The target was a putative RNA-binding protein of the YhbY family from Bacillota, possibly represented here by a single domain, and the binder was a nanobody (VHH) of 121 residues.

Target sequence: MLTNKQKKYLRSEAHSLNPIFQIGKDGTSTKQINSINDALKVKELIKVKLLGTCPQSINEVSIDICSKTRAEVVHIIGHTIILYKQSEKRIYKLP

Starting nanobody sequence: QVQLVESGGGLVQAGGSLRLSCAASGFTSSKAFYWWYRQAPGKEREWVAAIYLLFDDTWYADSVKGRFTISRDNAKNTVYLQMNSLKPEDTAVYYCNVAVEPRSGSWSEYWGQGTQVTVSA

A model of the two together, with the target as the first chain:
């Protein structure tokens, strides 16, 4: 579980990232969740954007992704969720 | 040894089209993410589009949605970026970035050298 200090660090690191996933009309399907999980193994820190067509709330999407991928929410701002999961690459050095 | 070769860039008038190619060699895996990025002079590199080959999922930046289409040809181990309705602000060096999971279970990431796209008014 990330500490508040670790979340602040990761949020700062995430400012320059672009969302590379968009959750649309199909919501958090099994295929979408698996794609997100694989991307976390590569990048560790990603942004996911909810489109207006998404039938789930941002909290429902966050819960579904985190429960199934074991990622942690760093921050939610507007329609974007910032997710973190440590990988074998150890790309980010958590304080 | 993984190699990525981008091609298909060039000079085109606004409203025109180009198709970029990212030809990969040295791996064969459906567990591969391809990203297209671009970088204009004096600007930070920005993400454009992505495809995950395992599920055939595609994603696009808002600035290119409806104009650009990412696709793949598995037989040629190549990913394409079809760019339609090009604008001068699309002018940039376009880079292909790939991440693959080899059979040993670790993901490896590779970058191409880039291909120049110039859109004249």
């Amino acid at each position: 579980m990330l500490t508040n200090k670790q979340k602040k660090y990761l949020r700062s690191e995430a400012h320059s990232l672009n969302p590379i996933f968009q959750i649309g009309k199909d919501g958090t399907s099994t295929k979408q969740i698996n794609s997100i999980n694989d991307a976390l193994k590569v990048k560790e820190l990603i942004k996911v954007k909810l489109l207006g067509t998404c039938p789930q709330s941002i909290n429902e999407v966050s819960i579904d992704i985190c429960s199934k991928t074991r990622a942690e929410v760093v921050h939610i701002i507007g329609h974007t969720i910032i997710l973190y999961k440590q990988s074998e690459k150890r790309i980010y050095k958590l304080p | 040894q993984v190699q990525l070769v981008e091609s298909g860039g060039g000079l085109v008038q606004a409203g025109g089209s180009l198709r970029l190619s990212c030809a990969a060699s040295g791996f064969t895996s459906s567990k591969a993410f391809y990203w297209w990025y671009r970088q204009a002079p004096g600007k930070e590199r920005e993400w454009v589009a992505a495809i995950y080959l395992l599920f055939d999922d595609t994603w696009y930046a808002d600035s290119v949605k409806g104009r650009f289409t990412i696709s793949r040809d598995n037989a040629k181990n190549t990913v394409y970026l079809q760019m339609n309705s090009l604008k001068p602000e699309d002018t940039a060096v376009y880079y292909c970035n790939v991440a693959v999971e080899p059979r040993s279970g670790s993901w490896s990431e590779y970058w191409g050298q880039g291909t120049q796209v110039t859109v004249s008014a």

The site comprised a helical face of the target (Lys31, Gln32, Asn34, Ser35, Asp38, Ala39 and Lys41 to Lys43), strand residues Phe21, Gln22 and Lys49, and loop residues Ser16, Asn18 to Ile20, Glu88 and Lys89. The nanobody, numbered sequentially and not by an antibody scheme, met it with all three complementarity-determining regions (CDRs) and part of its framework. All structures and effects on binding described here came from computation, and none was measured. Each variant was built on the best design so far, termed the reference, and compared with it.

P102Y, in CDR3, scored far above the starting design. Pro102 had made no steady contact, and the tyrosine only grazed target Glu88, which seemed too little to explain the gain. Replacing proline may have freed the loop to adopt a more suitable shape. This variant became the reference.

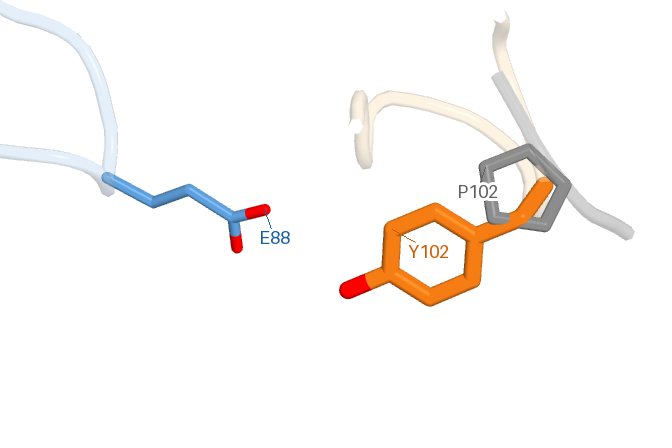
P102Y near target Glu88, with the old side chain in gray, the new one in orange and target residues in blue. In every panel, a dashed line is a polar contact in that particular model; the text goes by what most predictions agree on, which may be fewer bonds.

D57R+N97Q left predicted binding about the same. In CDR2, Asp57 had formed a hydrogen bond to target Ser35, whereas arginine lay against Lys31 and Gln32 and bonded to the latter. In CDR3, glutamine preserved the hydrogen bond from Asn97 to target Lys43, and nanobody Glu109 gained contact with Val42. The mutations may each have been neutral or may have offset one another, and neither was kept.

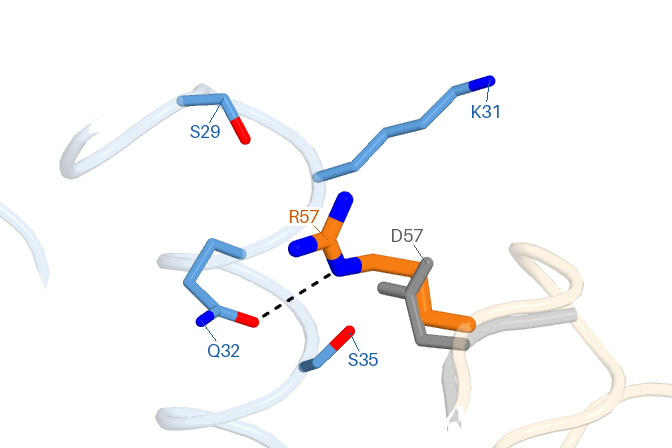
D57R with target Ser29, Lys31, Gln32 and Ser35.

With W59L, in CDR2, computed binding went down sharply. Trp59 had rested on target Phe21 and Ser35, while leucine touched Ile20 and Phe21 and no longer reached Ser35. In the framework, Trp47 lost its contact with target Pro19 and its backbone hydrogen bond to Asn18, and Tyr60 lost its backbone bond to Gln22. The broad indole ring appeared to span strand and helix in a way that also seated its neighbours.

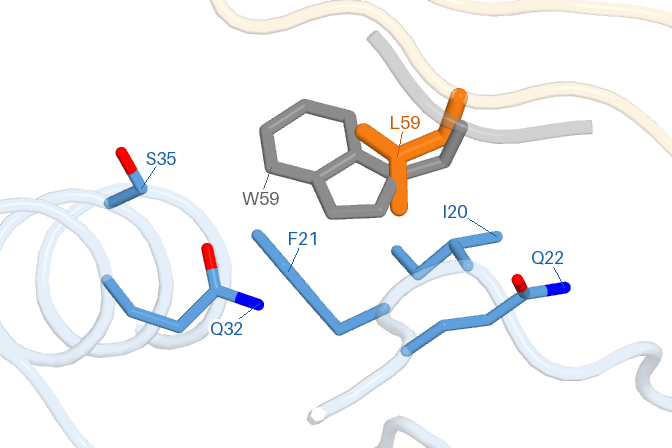
W59L with target Ile20, Phe21, Gln22, Gln32 and Ser35.

W59I scored far below the reference. Isoleucine contacted target Ile20, Phe21 and Gln22, but the contact with Ser35 and the backbone bond from nanobody Trp47 to Asn18 were again missing. Both aliphatic replacements suggested that hydrophobicity was insufficient here without the reach and flat surface of tryptophan.

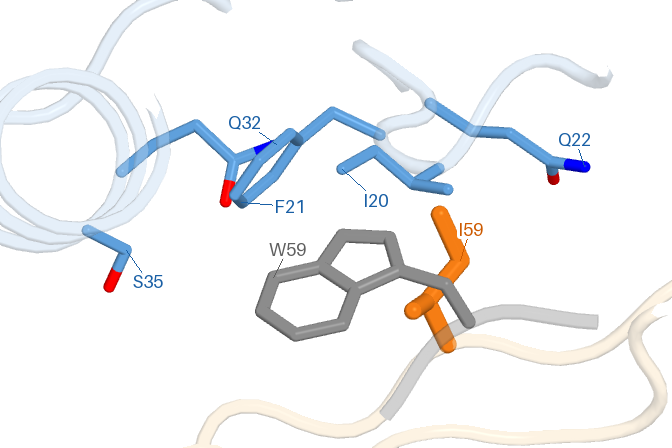
W59I with target Ile20, Phe21, Gln22, Gln32 and Ser35.

Predicted binding was much weaker with Y52L, also in CDR2. Tyr52 had packed against Ser35 and Asp38 of the target helix and formed a hydrogen bond to Asp38. Leucine offered neither an aromatic ring nor a hydroxyl group, and probably could fill neither role. The variant could not be placed reliably on the target, so its own contacts were unknown.

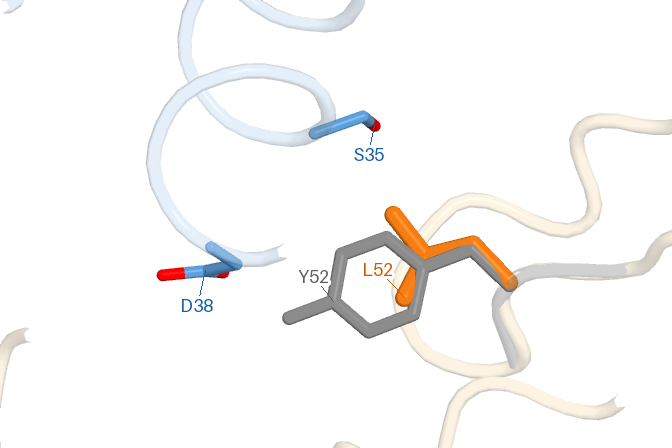
Y52L laid onto the earlier design's pose, with target Ser35 and Asp38.

F55W lowered computed binding. In CDR2, Phe55 had lain against target Lys31 and Asn34, and tryptophan retained only Lys31. Nanobody Phe33 gained contact with Phe21, but Asp57 lost its hydrogen bond to Ser35. The larger ring seemed to fit this part of the helix less well and to disturb the adjacent loop residues.

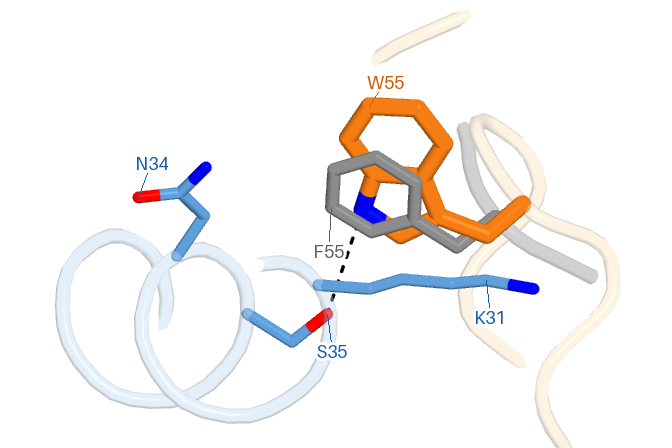
F55W with target Lys31, Asn34 and Ser35.

S106Y+S108G, both in CDR3, scored about level with the reference and was not carried forward. Tyrosine replaced the hydrogen bond between Ser106 and target Glu88 with packing against the same residue, possibly an even exchange. Position 108 only brushed Lys89, whether it held serine or glycine.

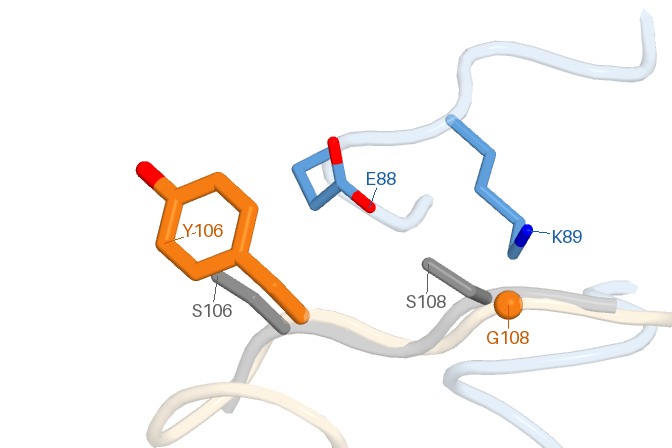
S106Y+S108G with target Glu88 and Lys89.

E109I, in CDR3, made predicted binding far weaker. Glu109 had formed a salt bridge with target Lys43, and no dependable model of the complex was obtained with isoleucine. The likely cause was that a nonpolar side chain left the lysine's positive charge without its partner.

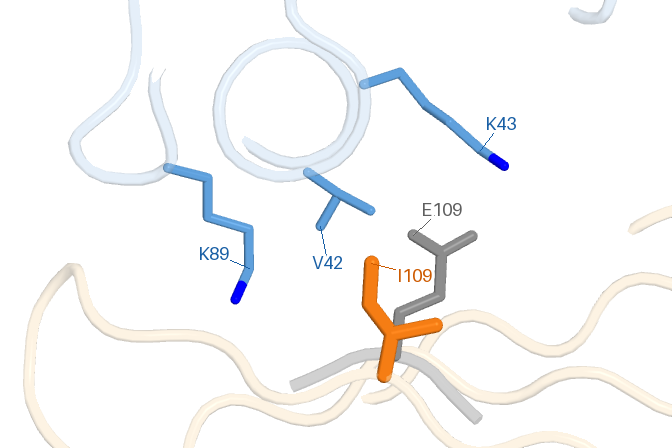
E109I with target Val42, Lys43 and Lys89.

D57E raised computed binding. Glutamate kept the hydrogen bond that aspartate had made to target Ser35 and added packing against Lys31. Its extra methylene group presumably allowed it to reach the lysine without giving up the serine. The mutation joined P102Y in the reference.

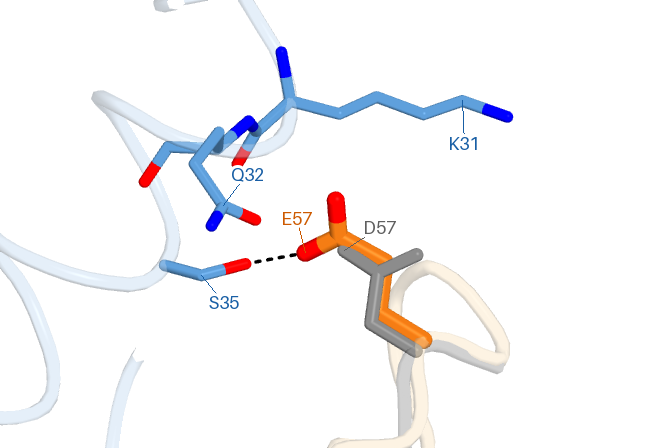
D57E with target Lys31, Gln32 and Ser35.

L53T made no appreciable difference to predicted binding and was not retained. Although position 53 lay in CDR2 beside Tyr52, neither leucine nor threonine touched the target consistently, which probably explained why a smaller, more polar residue was tolerated.

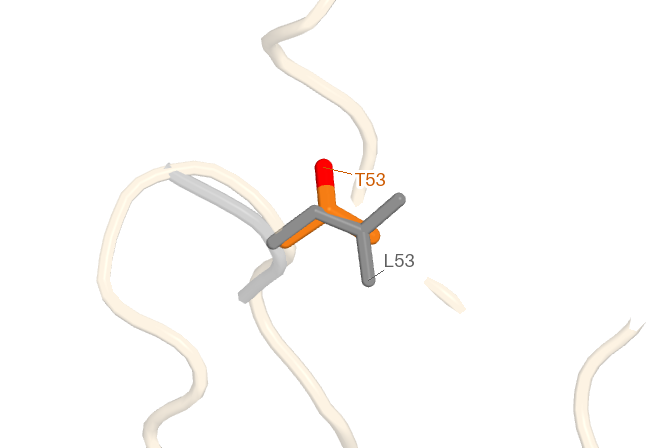
L53T, with no target residue close enough to be drawn.

Y52R scored far below the reference. The tyrosine's packing on target Ser35 and Asp38 and its hydrogen bond to Asp38 had no identifiable replacement, because the variant's position on the target was uncertain. Arginine could in principle have paired with the aspartate, so the result suggested that a complementary charge was no substitute for a rigid ring holding a hydrogen-bond donor in place.

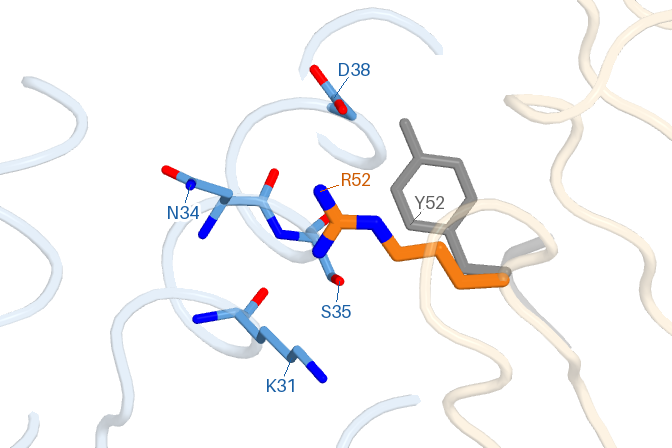
Y52R laid onto the earlier design's pose, with target Lys31, Asn34, Ser35 and Asp38.

Computed binding fell steeply with F55H+G105Q. Histidine kept the contacts of Phe55 with target Lys31 and Asn34 and added a hydrogen bond to Ser35. In CDR3, Gly105 had lightly touched Lys41 and Glu88, and glutamine packed against Lys41. These contacts did not account for the loss. A more polar ring at position 55 or reduced backbone freedom at position 105 could have been responsible, but the two were not separated.

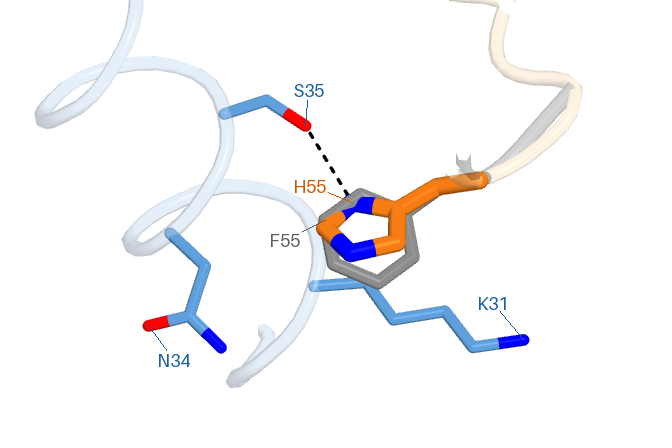
F55H with target Lys31, Asn34 and Ser35.

N97K gave much weaker predicted binding. Asn97 had formed a hydrogen bond with target Lys43, and the lysine variant yielded no trustworthy arrangement of the two proteins. Asparagine and the previously tested glutamine could both accept a hydrogen bond from Lys43, whereas lysine could not and would be expected to repel it.

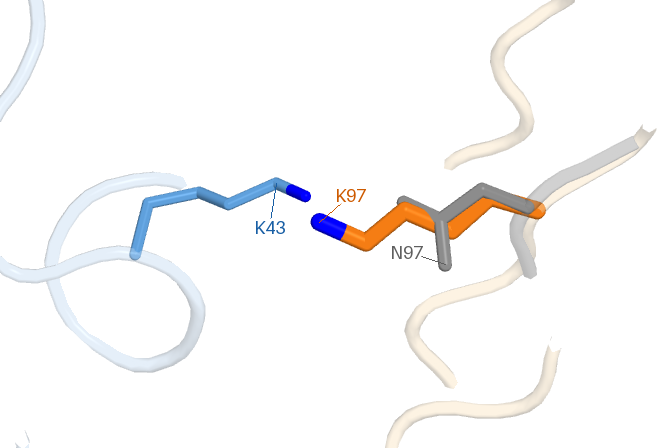
N97K laid onto the earlier design's pose, with target Lys43.

F55Q scored below the reference. Glutamine still lay against target Lys31 and gained a backbone hydrogen bond to it, but lacked the phenylalanine's contact with Asn34. Taken with the tryptophan and histidine variants, this was consistent with a preference for a medium-sized, nonpolar ring covering both target residues.

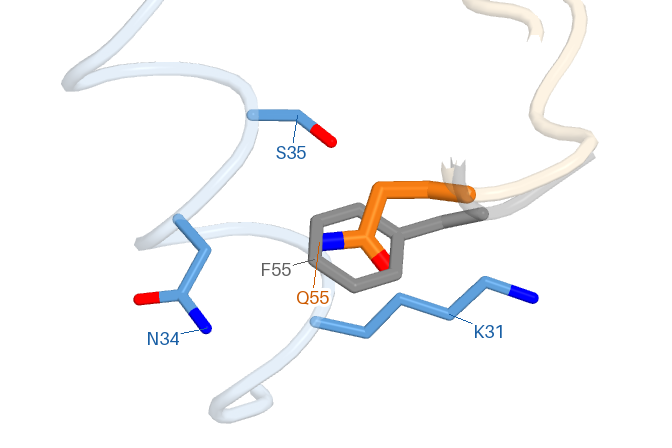
F55Q with target Lys31, Asn34 and Ser35.

S106Y on its own left computed binding essentially unchanged and was not adopted. As in the earlier double mutant, the serine's hydrogen bond to target Glu88 gave way to tyrosine packing on that residue. This loop contact thus appeared to accept either kind of interaction.

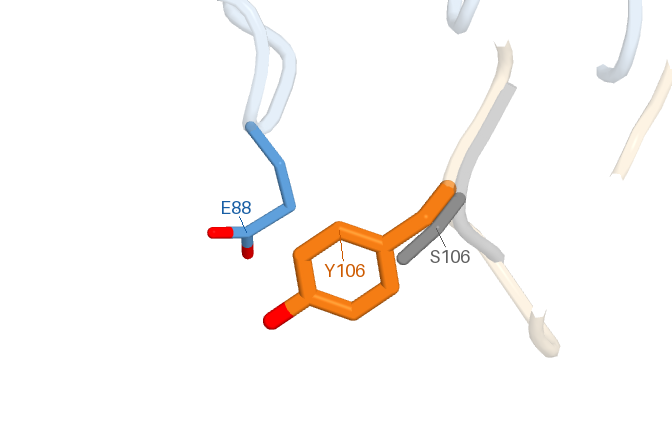
S106Y with target Glu88.

With F33W, in CDR1, predicted binding was far weaker. In the reference, Phe33 had contacted target Asp38 and Ala39. Tryptophan kept Ala39 and exchanged Asp38 for Phe21 and Ser35, while nanobody Trp35 lost its contact with Ile20. The bulkier ring may have crowded the space between the target's helix and strand and displaced its neighbour.

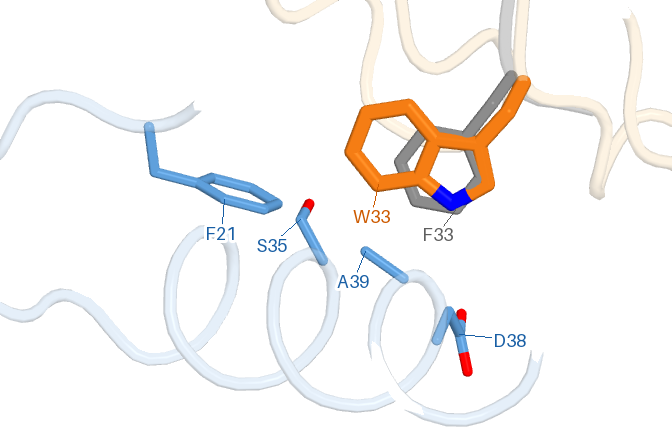
F33W with target Phe21, Ser35, Asp38 and Ala39.

Y52L, now introduced into the reference carrying Glu57, again scored far below it. Once more the complex could not be modelled with confidence. The change at position 57 evidently did not compensate for removing the tyrosine's packing on target Ser35 and Asp38 and its hydrogen bond to Asp38.

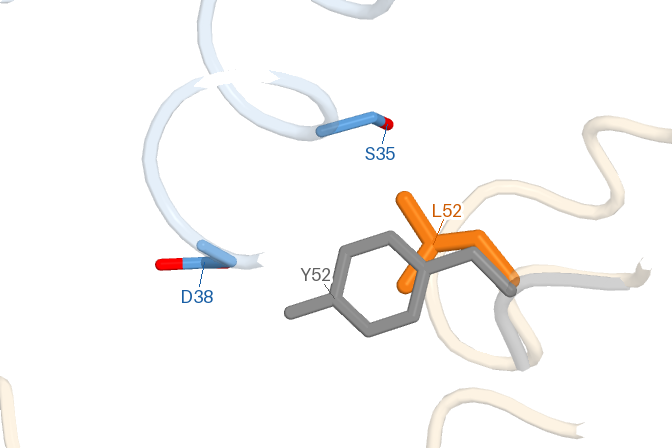
Y52L laid onto the earlier design's pose, with target Ser35 and Asp38.

E57M+A99G strengthened predicted binding. Methionine gave up the glutamate's hydrogen bond to target Ser35, kept the contact with Lys31 and extended to Gln32. In CDR3, Ala99 had packed on Val42, which glycine scarcely touched. Nanobody Phe33 moved from Asp38 to Phe21 and Ser35, and Trp35 gained contact with Ala39. Methionine may have suited the aliphatic parts of Lys31 and Gln32 without bringing the positive charge that arginine had, and removing the alanine methyl may have let the CDR1 rings settle. Neither mutation was tested alone, so the credit could not be divided, and both were kept.

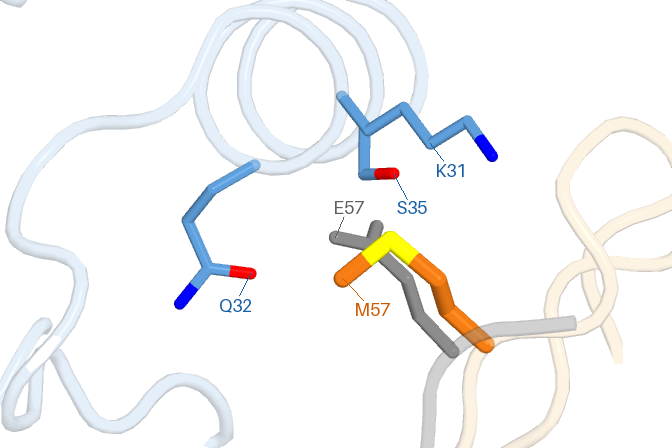
E57M with target Lys31, Gln32 and Ser35.

This variant was the best overall. It differed from the starting nanobody by D57M+A99G+P102Y, scored far above it, and had a confidently predicted interface.

Final nanobody sequence: QVQLVESGGGLVQAGGSLRLSCAASGFTSSKAFYWWYRQAPGKEREWVAAIYLLFDMTWYADSVKGRFTISRDNAKNTVYLQMNSLKPEDTAVYYCNVGVEYRSGSWSEYWGQGTQVTVSA

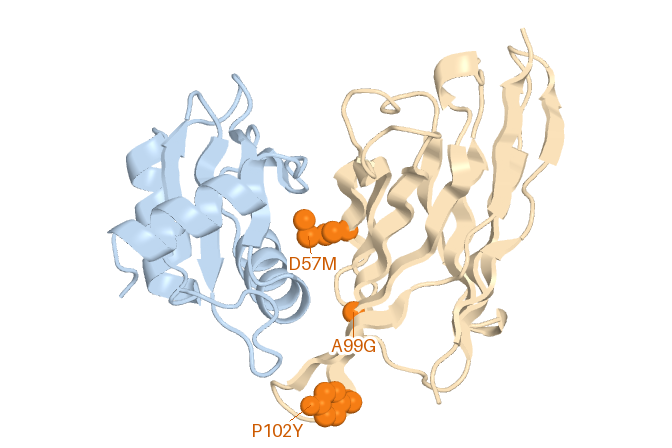
The whole final complex, with the target in pale blue, the nanobody in pale orange and side chains that differ from the start as orange spheres.

Overall, the predictions favored a set of closely fitted aromatic side chains on the nanobody. These were tryptophan at position 59 across target Phe21 and Ser35, tyrosine at 52 bonded to Asp38, phenylalanine at 55 over Lys31 and Asn34, and phenylalanine at 33 against Phe21, Ser35 and Ala39. Nanobody Trp35, Trp47 and Trp107 supplied further packing and Asp62 paired with target Lys49, although these positions were not varied. Around target Lys43, the predictions favored an acidic residue at 109 and a neutral amide at 97. Scores rose with tyrosine in place of Pro102, despite little direct contact, and with a longer, non-basic side chain at 57, best of all methionine together with glycine at 99. Positions 53, 106 and 108 tolerated the substitutions tried. The changes to avoid, on this computed evidence, were replacing the rings at 52, 55 or 59 with non-aromatic side chains, enlarging those at 33 or 55, combining histidine at 55 with glutamine at 105, and facing Lys43 with a positive charge or depriving it of its acidic partner.